Nanobody recognition of a Rhodopseudomonas (2Fe-2S) ferredoxin domain

A lone tryptophan, set in a short helical stretch, is the landmark of this site on a (2Fe-2S) ferredoxin domain-containing protein from Rhodopseudomonas. Just beyond it runs a strand bearing a glutamate and several nonpolar or aromatic side chains. The binder is a 126-residue nanobody. Every structure and outcome described here comes from prediction, and none from a laboratory measurement.

Target sequence: MLICGKCLSKIDGGKKLKQALKAELKRAAAARGGKRPKLVTTSCLGICPKRAVVTASAGTLAWGEYVLVEDRAAANSASKLLDA

Starting nanobody: EVQLQASGGGLVQAGGSLRLSCAASGRTSSYGTMAWFRQAPGKEREFVTAIRWYDDSTSYTDSVKGRFTISRDNAKNTVYLEMNSLKPEDTAVYYCATSDRYYYRNPYNEGRYDYWGQGTQVTVSS

This is the structural model for those sequences.
């Protein structure tokens, strides 16, 4: 899974948001019988939101989608990344 | 939870114009995508147009390019579809839909949209 490094450094609380997303991915993957997928930090994906972090999975990329993770939305974002 | 209300449909003669509205209420994403789909009688529902909240970028199906314009009101959670030069082939129930996802390509798969309005009927007579 990909997470934009530039987005993480720009937003307030980006480290906490990343940790919350990791925790939600672990829980959601375990509920599906798997292990938490590895989050790989990547360069800019072509959009730079002010209050969200750009993320993607292999499944979301196949659909031409990014998941923009806003504060307090980590659980919903984890499901979208896993179920794509 | 998002609720969508589509409105503005009606009966119009060929060559006429209509403006559809889609008002969103509840928890909306500042980074999502809003789209219009339509379903003609006896046909599968098809993509018409989409707008991305982040940058106002738009996509249109080929049959409506140059005739339809999607826009939004920045002060309201409302998306508009201006339909000009209407043809009998545009007769359908028009649905608005929304997704929390940003579509950098391929915004046209209905199964990827999380919330749907009830639709508004557009009828174009010859």
């Amino acid at each position: 899974m990909l997470i934009c490094g530039k987005c993480l450094s720009k937003i307030d609380g980006g480290k906490k948001l990343k940790q919350a997303l990791k925790a939600e991915l672990k829980r959601a993957a375990a509920a599906r019988g798997g292990k938490r997928p590895k989050l790989v930090t990547t360069s800019c994906l072509g959009i730079c939101p002010k209050r969200a972090v750009v993320t993607a999975s292999a499944g979301t990329l196949a659909w031409g989608e990014y998941v923009l993770v806003e504060d307090r939305a980590a659980a919903n974002s984890a499901s979208k990344l896993l179920d794509a | 939870e998002v609720q969508l209300q589509a409105s503005g449909g009606g009966l119009v003669q060929a060559g006429g114009s209509l403006r559809l509205s889609c008002a969103a209420s509840g928890r909306t994403s500042s980074y999502g995508t809003m789209a219009w789909f339509r379903q003609a009688p006896g046909k599968e529902r098809e993509f018409v147009t989409a707008i991305r909240w982040y940058d106002d970028s738009t996509s249109y199906t080929d049959s409506v390019k140059g005739r339809f314009t999607i826009s939004r009101d920045n002060a309201k959670n409302t998306v508009y579809l201006e339909m000009n030069s209407l043809k009998p082939e545009d007769t359908a129930v028009y649905y608005c839909a929304t997704s929390d996802r940003y579509y950098y390509r391929n915004p046209y798969n209905e199964g990827r949209y999380d919330y749907w309005g009830q639709g508004t009927q557009v009828t174009v007579s010859s």

Numbering runs sequentially along each chain and follows no antibody scheme. In the starting model, the nanobody's CDR3 loop lies along the target strand from Glu65 to Leu68 and reaches the tryptophan, Trp63. Tyr31 of CDR1 and Tyr54 of CDR2 rest against the target loop around Pro49. Each mutant is made from the current lead, initially this starting design, and compared with it.

1. Tyr104→Gly, in CDR3, ranks worse. The tyrosine lies against the target's Leu61, Gly64, Glu65 and Tyr66 and hydrogen-bonds to the backbones of Leu61 and Gly64. Glycine only grazes Gly64 and Glu65, and the neighboring binder residue Arg105 also loses its bond to Leu61. Removing the side chain probably costs both buried surface and loop rigidity.

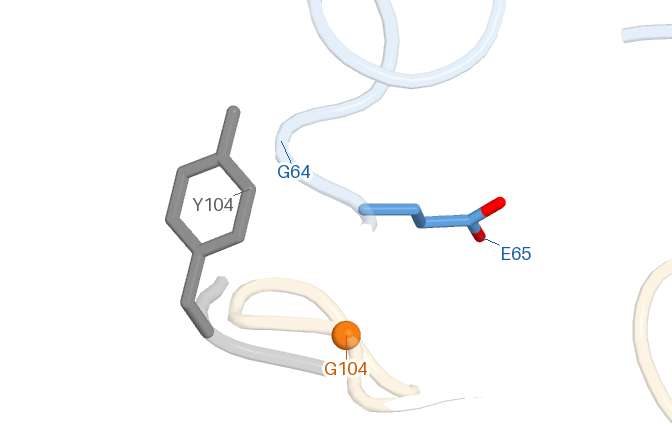
Tyr104→Gly beside target Gly64 and Glu65, with the old binder overlaid on the new pose, the old side chain gray, the new residue orange and target residues blue. Only one of the repeated predictions is pictured each time, with dashes for its possible hydrogen bonds; only those that persist from model to model count as bonds in the text.

2. Tyr102→Ile with Arg105→Val, both in CDR3, is expected to give a weaker binder. Tyr102 covers the target's Ile47, Tyr66 and Leu68 and pairs with the Tyr66 backbone, whereas isoleucine lies against Glu65 and Lys80. Val105 keeps the backbone bond to target Gly64 but not the bond to Leu61. Binder Arg101 moves to target Leu68, Ala73 and Asn76, giving up its salt bridge with Glu65. That lost charge pair may matter, though the two replacements cannot be judged separately.

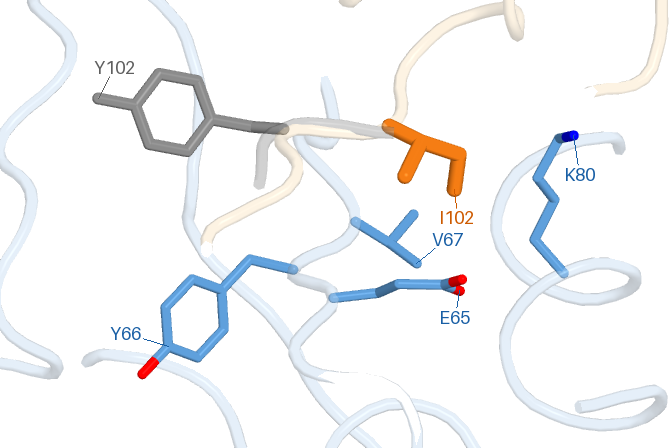
Tyr102→Ile near target Glu65, Tyr66, Val67 and Lys80, with the old binder overlaid on the new pose.

3. Asn109→Val, in CDR3, ranks far worse. Both side chains rest on the target's Trp63, and the only contact lost is between binder Tyr102 and target Tyr66. So small a change does not explain the drop. Possibly the loop's shape depends on asparagine, which tolerates backbone angles that a β-branched residue resists.

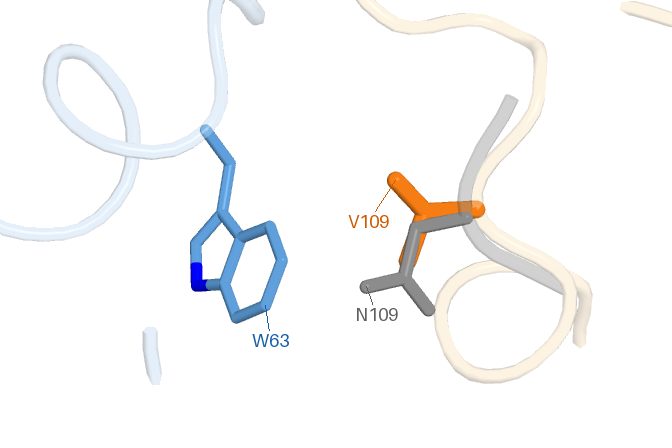
Asn109→Val beside target Trp63.

4. Ser30→Arg in CDR1, with Arg101→His and Tyr102→Ile in CDR3, produces a mutant that ranks worse. Ser30 only brushes target Glu70, while arginine brings a positive charge close to target Arg51. His101 exchanges the salt bridge with target Glu65 for hydrogen bonds to Glu70 and the Leu68 backbone. Ile102 meets target Glu65, Val67 and Lys80, and binder Tyr103 takes over the place on Ile47 and Tyr66. The loop has in effect slid by one residue, and binder Tyr104 loses its hold on target Leu61. The new contacts apparently do not repay the losses.

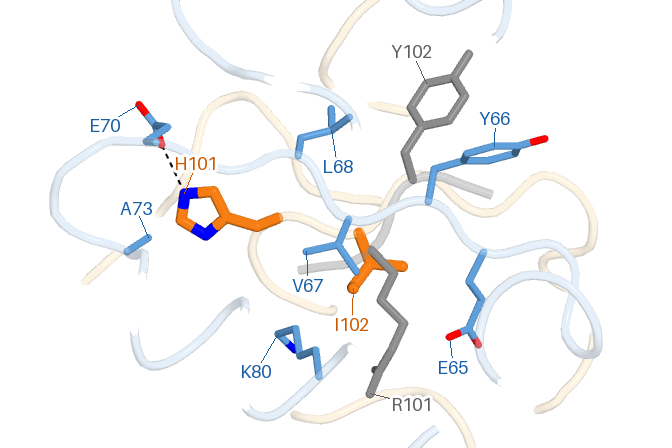
Arg101→His and Tyr102→Ile among target Glu65, Tyr66, Val67, Leu68, Glu70, Ala73 and Lys80, with the old binder overlaid on the new pose.

5. Arg101→His, Tyr102→Ile and Tyr104→Lys together rank better, and this mutant becomes the current lead. CDR3 slides as before: His101 pairs with the backbone of target Leu68, Ile102 lies on Glu65, Val67 and Lys80, and binder Tyr103 pairs with Tyr66 and touches Ile47. Lys104 gives up the tyrosine's broad contact but forms a salt bridge with target Glu65, making up for the one lost at position 101. The contrast with mutant 4 suggests that the shifted loop needs this charge, although the two also differ at position 30.

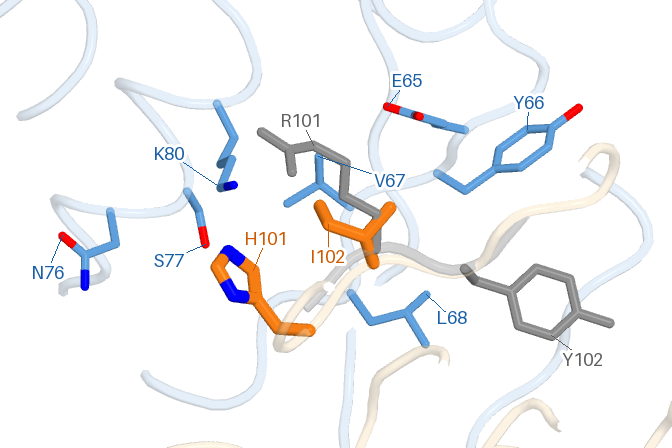
Tyr102→Ile and Arg101→His among target Glu65, Tyr66, Val67, Leu68, Asn76, Ser77 and Lys80.

6. With Tyr103→Val and Arg112→Leu, both in CDR3, the nanobody is expected to be a far weaker binder. No reliable pose emerges. In the current lead, Tyr103 covers target Ile47 and Tyr66, while Arg112 lies on Trp63 and forms a salt bridge with Glu65. An aromatic surface and a charge disappear together, and either loss could be responsible.

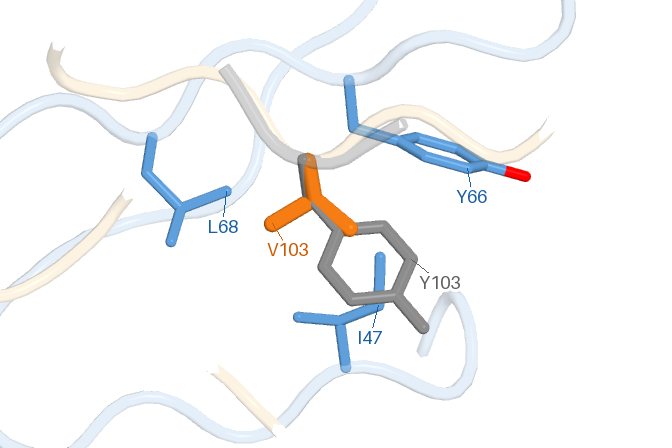
Tyr103→Val with target Ile47, Tyr66 and Leu68.

7. Ser30→Arg, alone this time, leaves the ranking about level and is not kept. The serine hydrogen-bonds to target Glu70 in the current lead, while the arginine finds no lasting partner. That bond therefore seems dispensable, as polar contacts exposed to water often are.

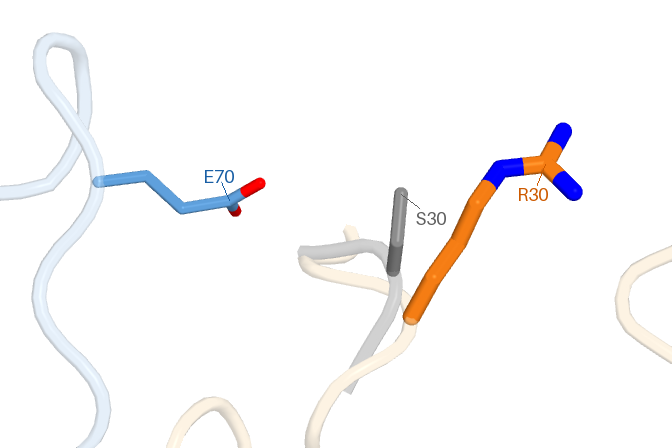
Ser30→Arg near target Glu70.

8. Ser29→Tyr in CDR1 with Asn106→Leu in CDR3 ranks far worse. The complex can no longer be modelled with confidence. Both original residues are peripheral, Ser29 just reaching target Glu70 and Asn106 skimming Trp63 and Gly64, so lost contacts are an unlikely explanation. The larger side chains may crowd the interface or alter their loops.

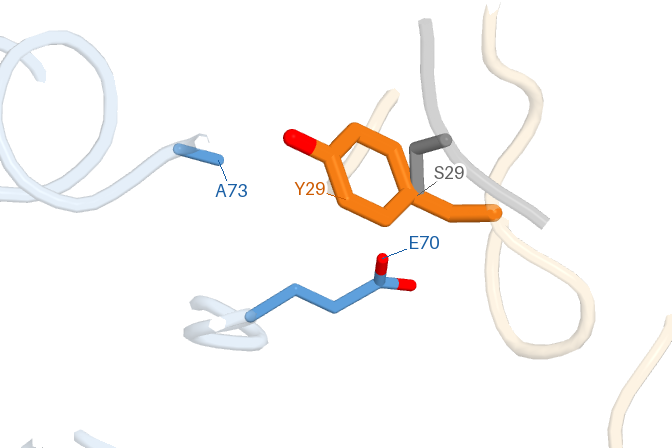
Ser29→Tyr with target Glu70 and Ala73.

9. Tyr31→Trp in CDR1, combined with Lys104→Asn and Arg112→Thr in CDR3, is expected to bind far more weakly. Its placement on the target is uncertain. In the current lead, Tyr31 fits among target Pro49, Ala52, Leu68 and Glu70 and bonds to the Arg51 backbone, a niche that may not accept a larger ring. The other two replacements remove both salt bridges to target Glu65. The blame cannot be apportioned.

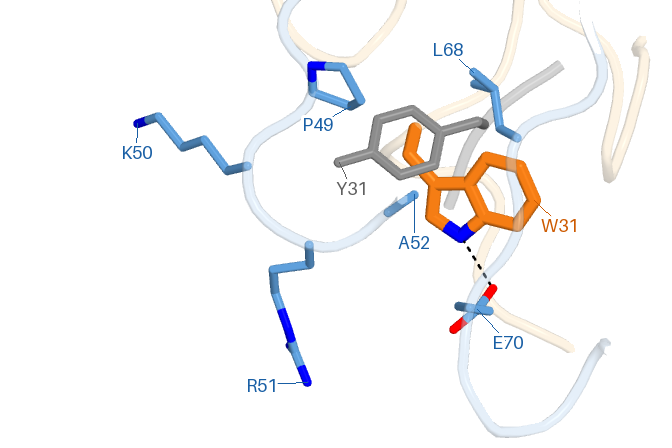
Tyr31→Trp with target Pro49, Lys50, Arg51, Ala52, Leu68 and Glu70.

10. Lys104→Arg ranks worse. Arginine lies against target Glu65 and forms a salt bridge with it just as lysine does, so the contacts offer no explanation. Charge alone is evidently not enough, and the broad guanidinium group may fit less well than a compact amine.

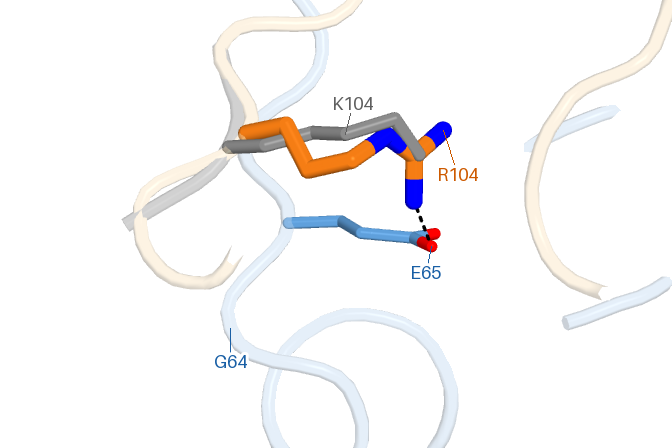
Lys104→Arg beside target Gly64 and Glu65.

11. A weaker binder is expected from Arg112→His. Histidine still rests on target Trp63 and also touches Glu65, but a hydrogen bond takes the place of the salt bridge. Because histidine is mostly uncharged at neutral pH, this suggests that the position benefits from a full positive charge, which suits both a carboxylate and an indole ring.

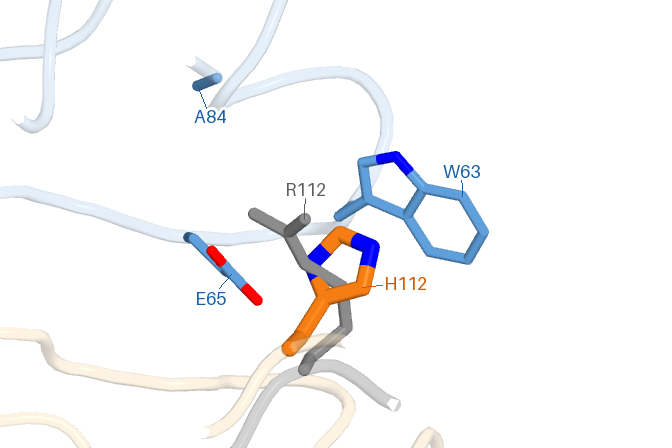
Arg112→His near target Trp63, Glu65 and Ala84.

12. Thr28→Ile in CDR1, with Ile102→Tyr and Lys104→Tyr in CDR3, ranks far worse. The prediction settles on no dependable pose. Thr28 has no regular target contact, but the other replacements remove the isoleucine that meets target Val67 and Lys80 and the lysine that pairs with Glu65. Both tyrosines belong to the starting design, so they may suit Arg101 better than His101, though an effect of Ile28 cannot be excluded.

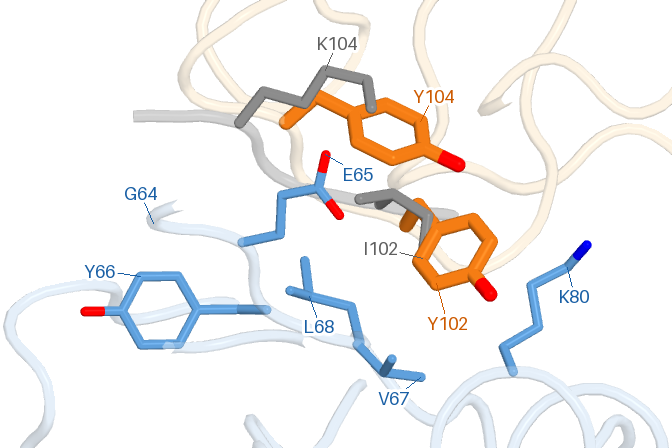
Ile102→Tyr and Lys104→Tyr with target Gly64, Glu65, Tyr66, Val67, Leu68 and Lys80.

13. Trp53→Ile, in CDR2, is expected to be a stronger binder and is adopted as the current lead. Neither side chain makes steady contact with the target. The one gain lies elsewhere, in a salt bridge between binder Asp100 and target Lys80. The effect is presumably indirect, perhaps because a smaller residue lets the neighboring loops settle differently.

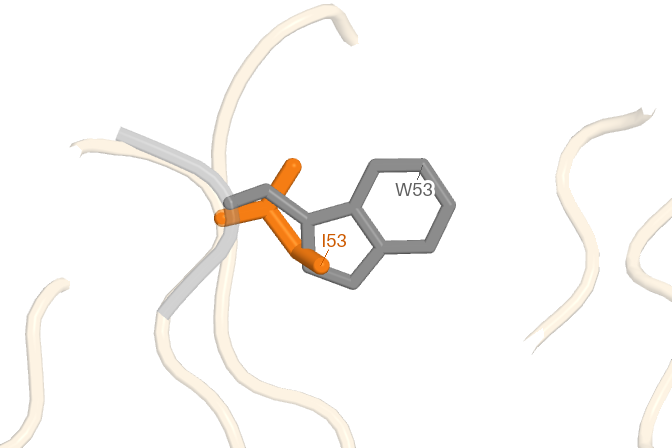
Trp53→Ile, with no target residue near enough to be drawn.

14. Tyr54→His, in CDR2, ranks about the same, so tyrosine stays. Histidine keeps the contacts with target Ile47 and Pro49 but loses those with Cys48, including a hydrogen bond to its backbone. Binder His101 also draws away from target Glu70. A ring against the two nonpolar residues seems to supply most of what this position offers.

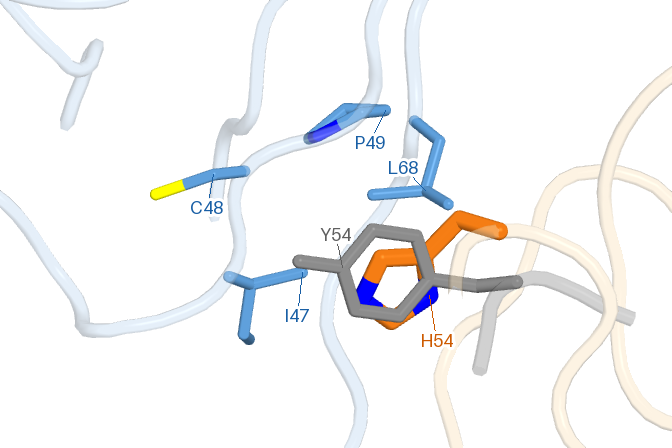
Tyr54→His beside target Ile47, Cys48, Pro49 and Leu68.

15. Ser30→Arg with Asp100→Glu, in CDR1 and CDR3 respectively, ranks better, and both replacements pass into the current lead. Arg30 lies against target Arg51 despite their like charges, keeping a backbone hydrogen bond to Glu70 but losing serine's side-chain bond. Glu100 only grazes target Asn76 and Lys80, where aspartate makes a salt bridge with Lys80, and binder His101 gains contact with Asn76. Arginines can stack on one another, but these contacts do not clearly explain the gain. Arg30 makes no difference in mutant 7, which hints at a role for Glu100, although the background has since changed.

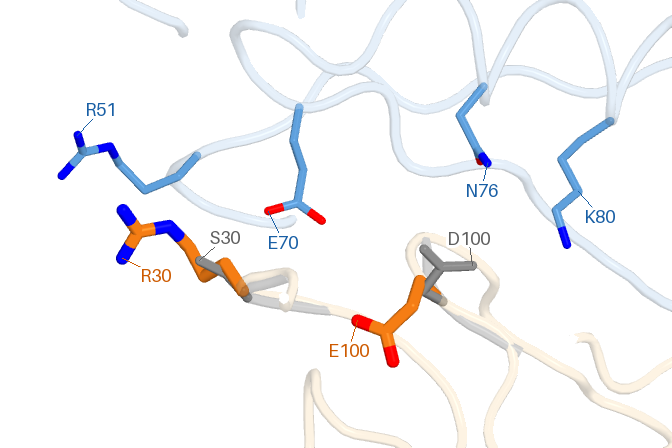
Ser30→Arg and Asp100→Glu with target Arg51, Glu70, Asn76 and Lys80.

16. Lys104→Tyr with Arg105→Tyr is expected to yield a far weaker binder. Tyr104 still touches target Glu65 but cannot form a salt bridge. Tyr105 keeps the contacts with target Gly64 and Tyr66 and adds Glu65 and a bond to the Leu61 backbone, while binder Asn106 gains a backbone bond to Gly64. These additions apparently fail to offset the removal of two positive charges near the glutamate, though neither replacement is isolated here.

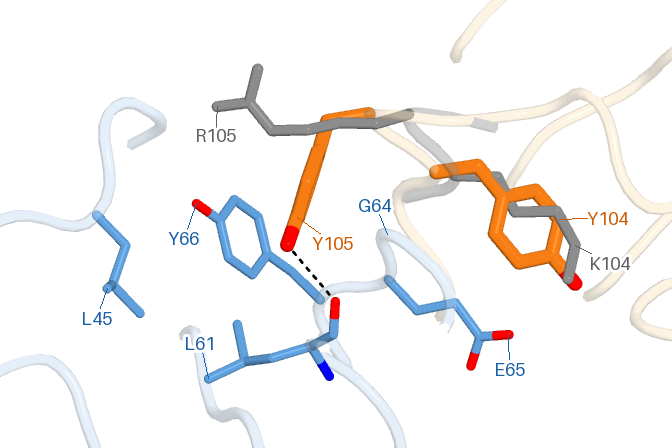
Arg105→Tyr and Lys104→Tyr among target Leu45, Leu61, Gly64, Glu65 and Tyr66.

17. Ser29→Arg in CDR1, with Tyr103→Lys and Asn106→Tyr in CDR3, ranks far worse. The nanobody shifts on the target. Lys103 forms a salt bridge with target Glu65, abandoning the tyrosine's place on Ile47, Tyr66 and Leu68 and its backbone pairing. Tyr106 settles on target Trp63, Arg29 finds no steady partner, and binder Arg30 leaves target Arg51 and Glu70. Loss of the aromatic anchor is a plausible cause, but the three replacements act together.

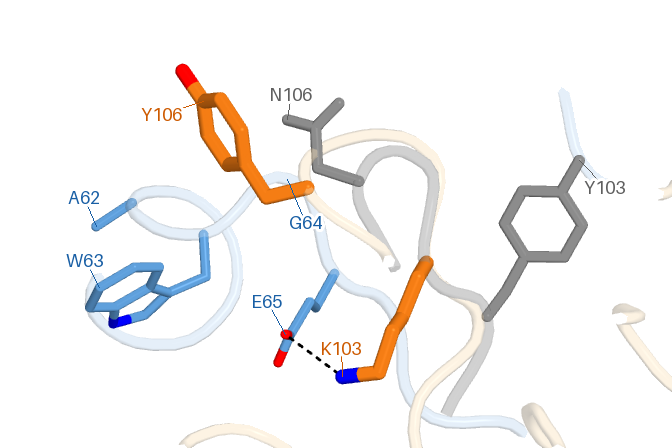
Tyr103→Lys and Asn106→Tyr near target Ala62, Trp63, Gly64 and Glu65, with the old binder overlaid on the new pose.

The best design overall is mutant 15, which carries Ser30→Arg, Trp53→Ile, Asp100→Glu, Arg101→His, Tyr102→Ile and Tyr104→Lys. It ranks far better than the starting nanobody, and its interface is predicted with confidence.

Final nanobody: EVQLQASGGGLVQAGGSLRLSCAASGRTSRYGTMAWFRQAPGKEREFVTAIRIYDDSTSYTDSVKGRFTISRDNAKNTVYLEMNSLKPEDTAVYYCATSEHIYKRNPYNEGRYDYWGQGTQVTVSS

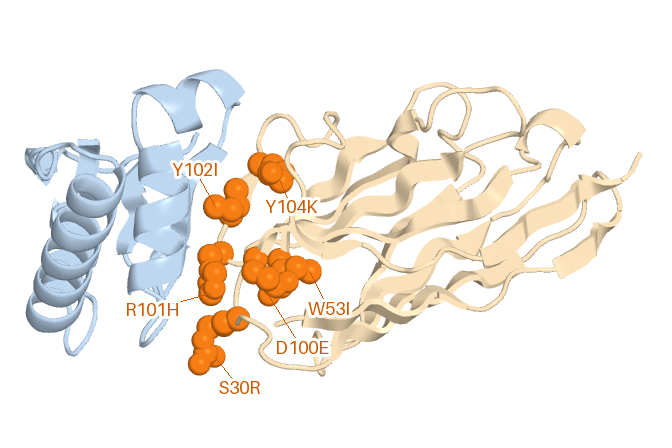
The whole final complex, with the target pale blue, the binder pale orange and the side chains that differ from the start as orange spheres.

The predictions favor a CDR3 that pairs backbone to backbone with the target, through binder His101 to Leu68, Tyr103 to Tyr66 and Arg105 to Gly64. In this arrangement, Ile102 supplies a nonpolar side chain against target Val67 and Lys80, and Tyr103 an aromatic ring over Ile47, Tyr66 and Leu68. Target Glu65 is best met by two positive charges: lysine in preference to arginine at binder position 104, and arginine in preference to histidine at 112, where it also covers Trp63. Binder Asp114 supplies an acidic partner for target Lys80. Around target Pro49, the favored design keeps Tyr31 and a ring at 54, either tyrosine or histidine. Isoleucine is preferred to tryptophan at binder position 53, and Arg30 with Glu100 is favored as a pair.

The predictions disfavor valine at binder position 109 and the withdrawal of positive charge from around target Glu65. They also count against replacing Tyr103 or putting bulkier residues at 29 and 106, although that evidence comes only from combined replacements.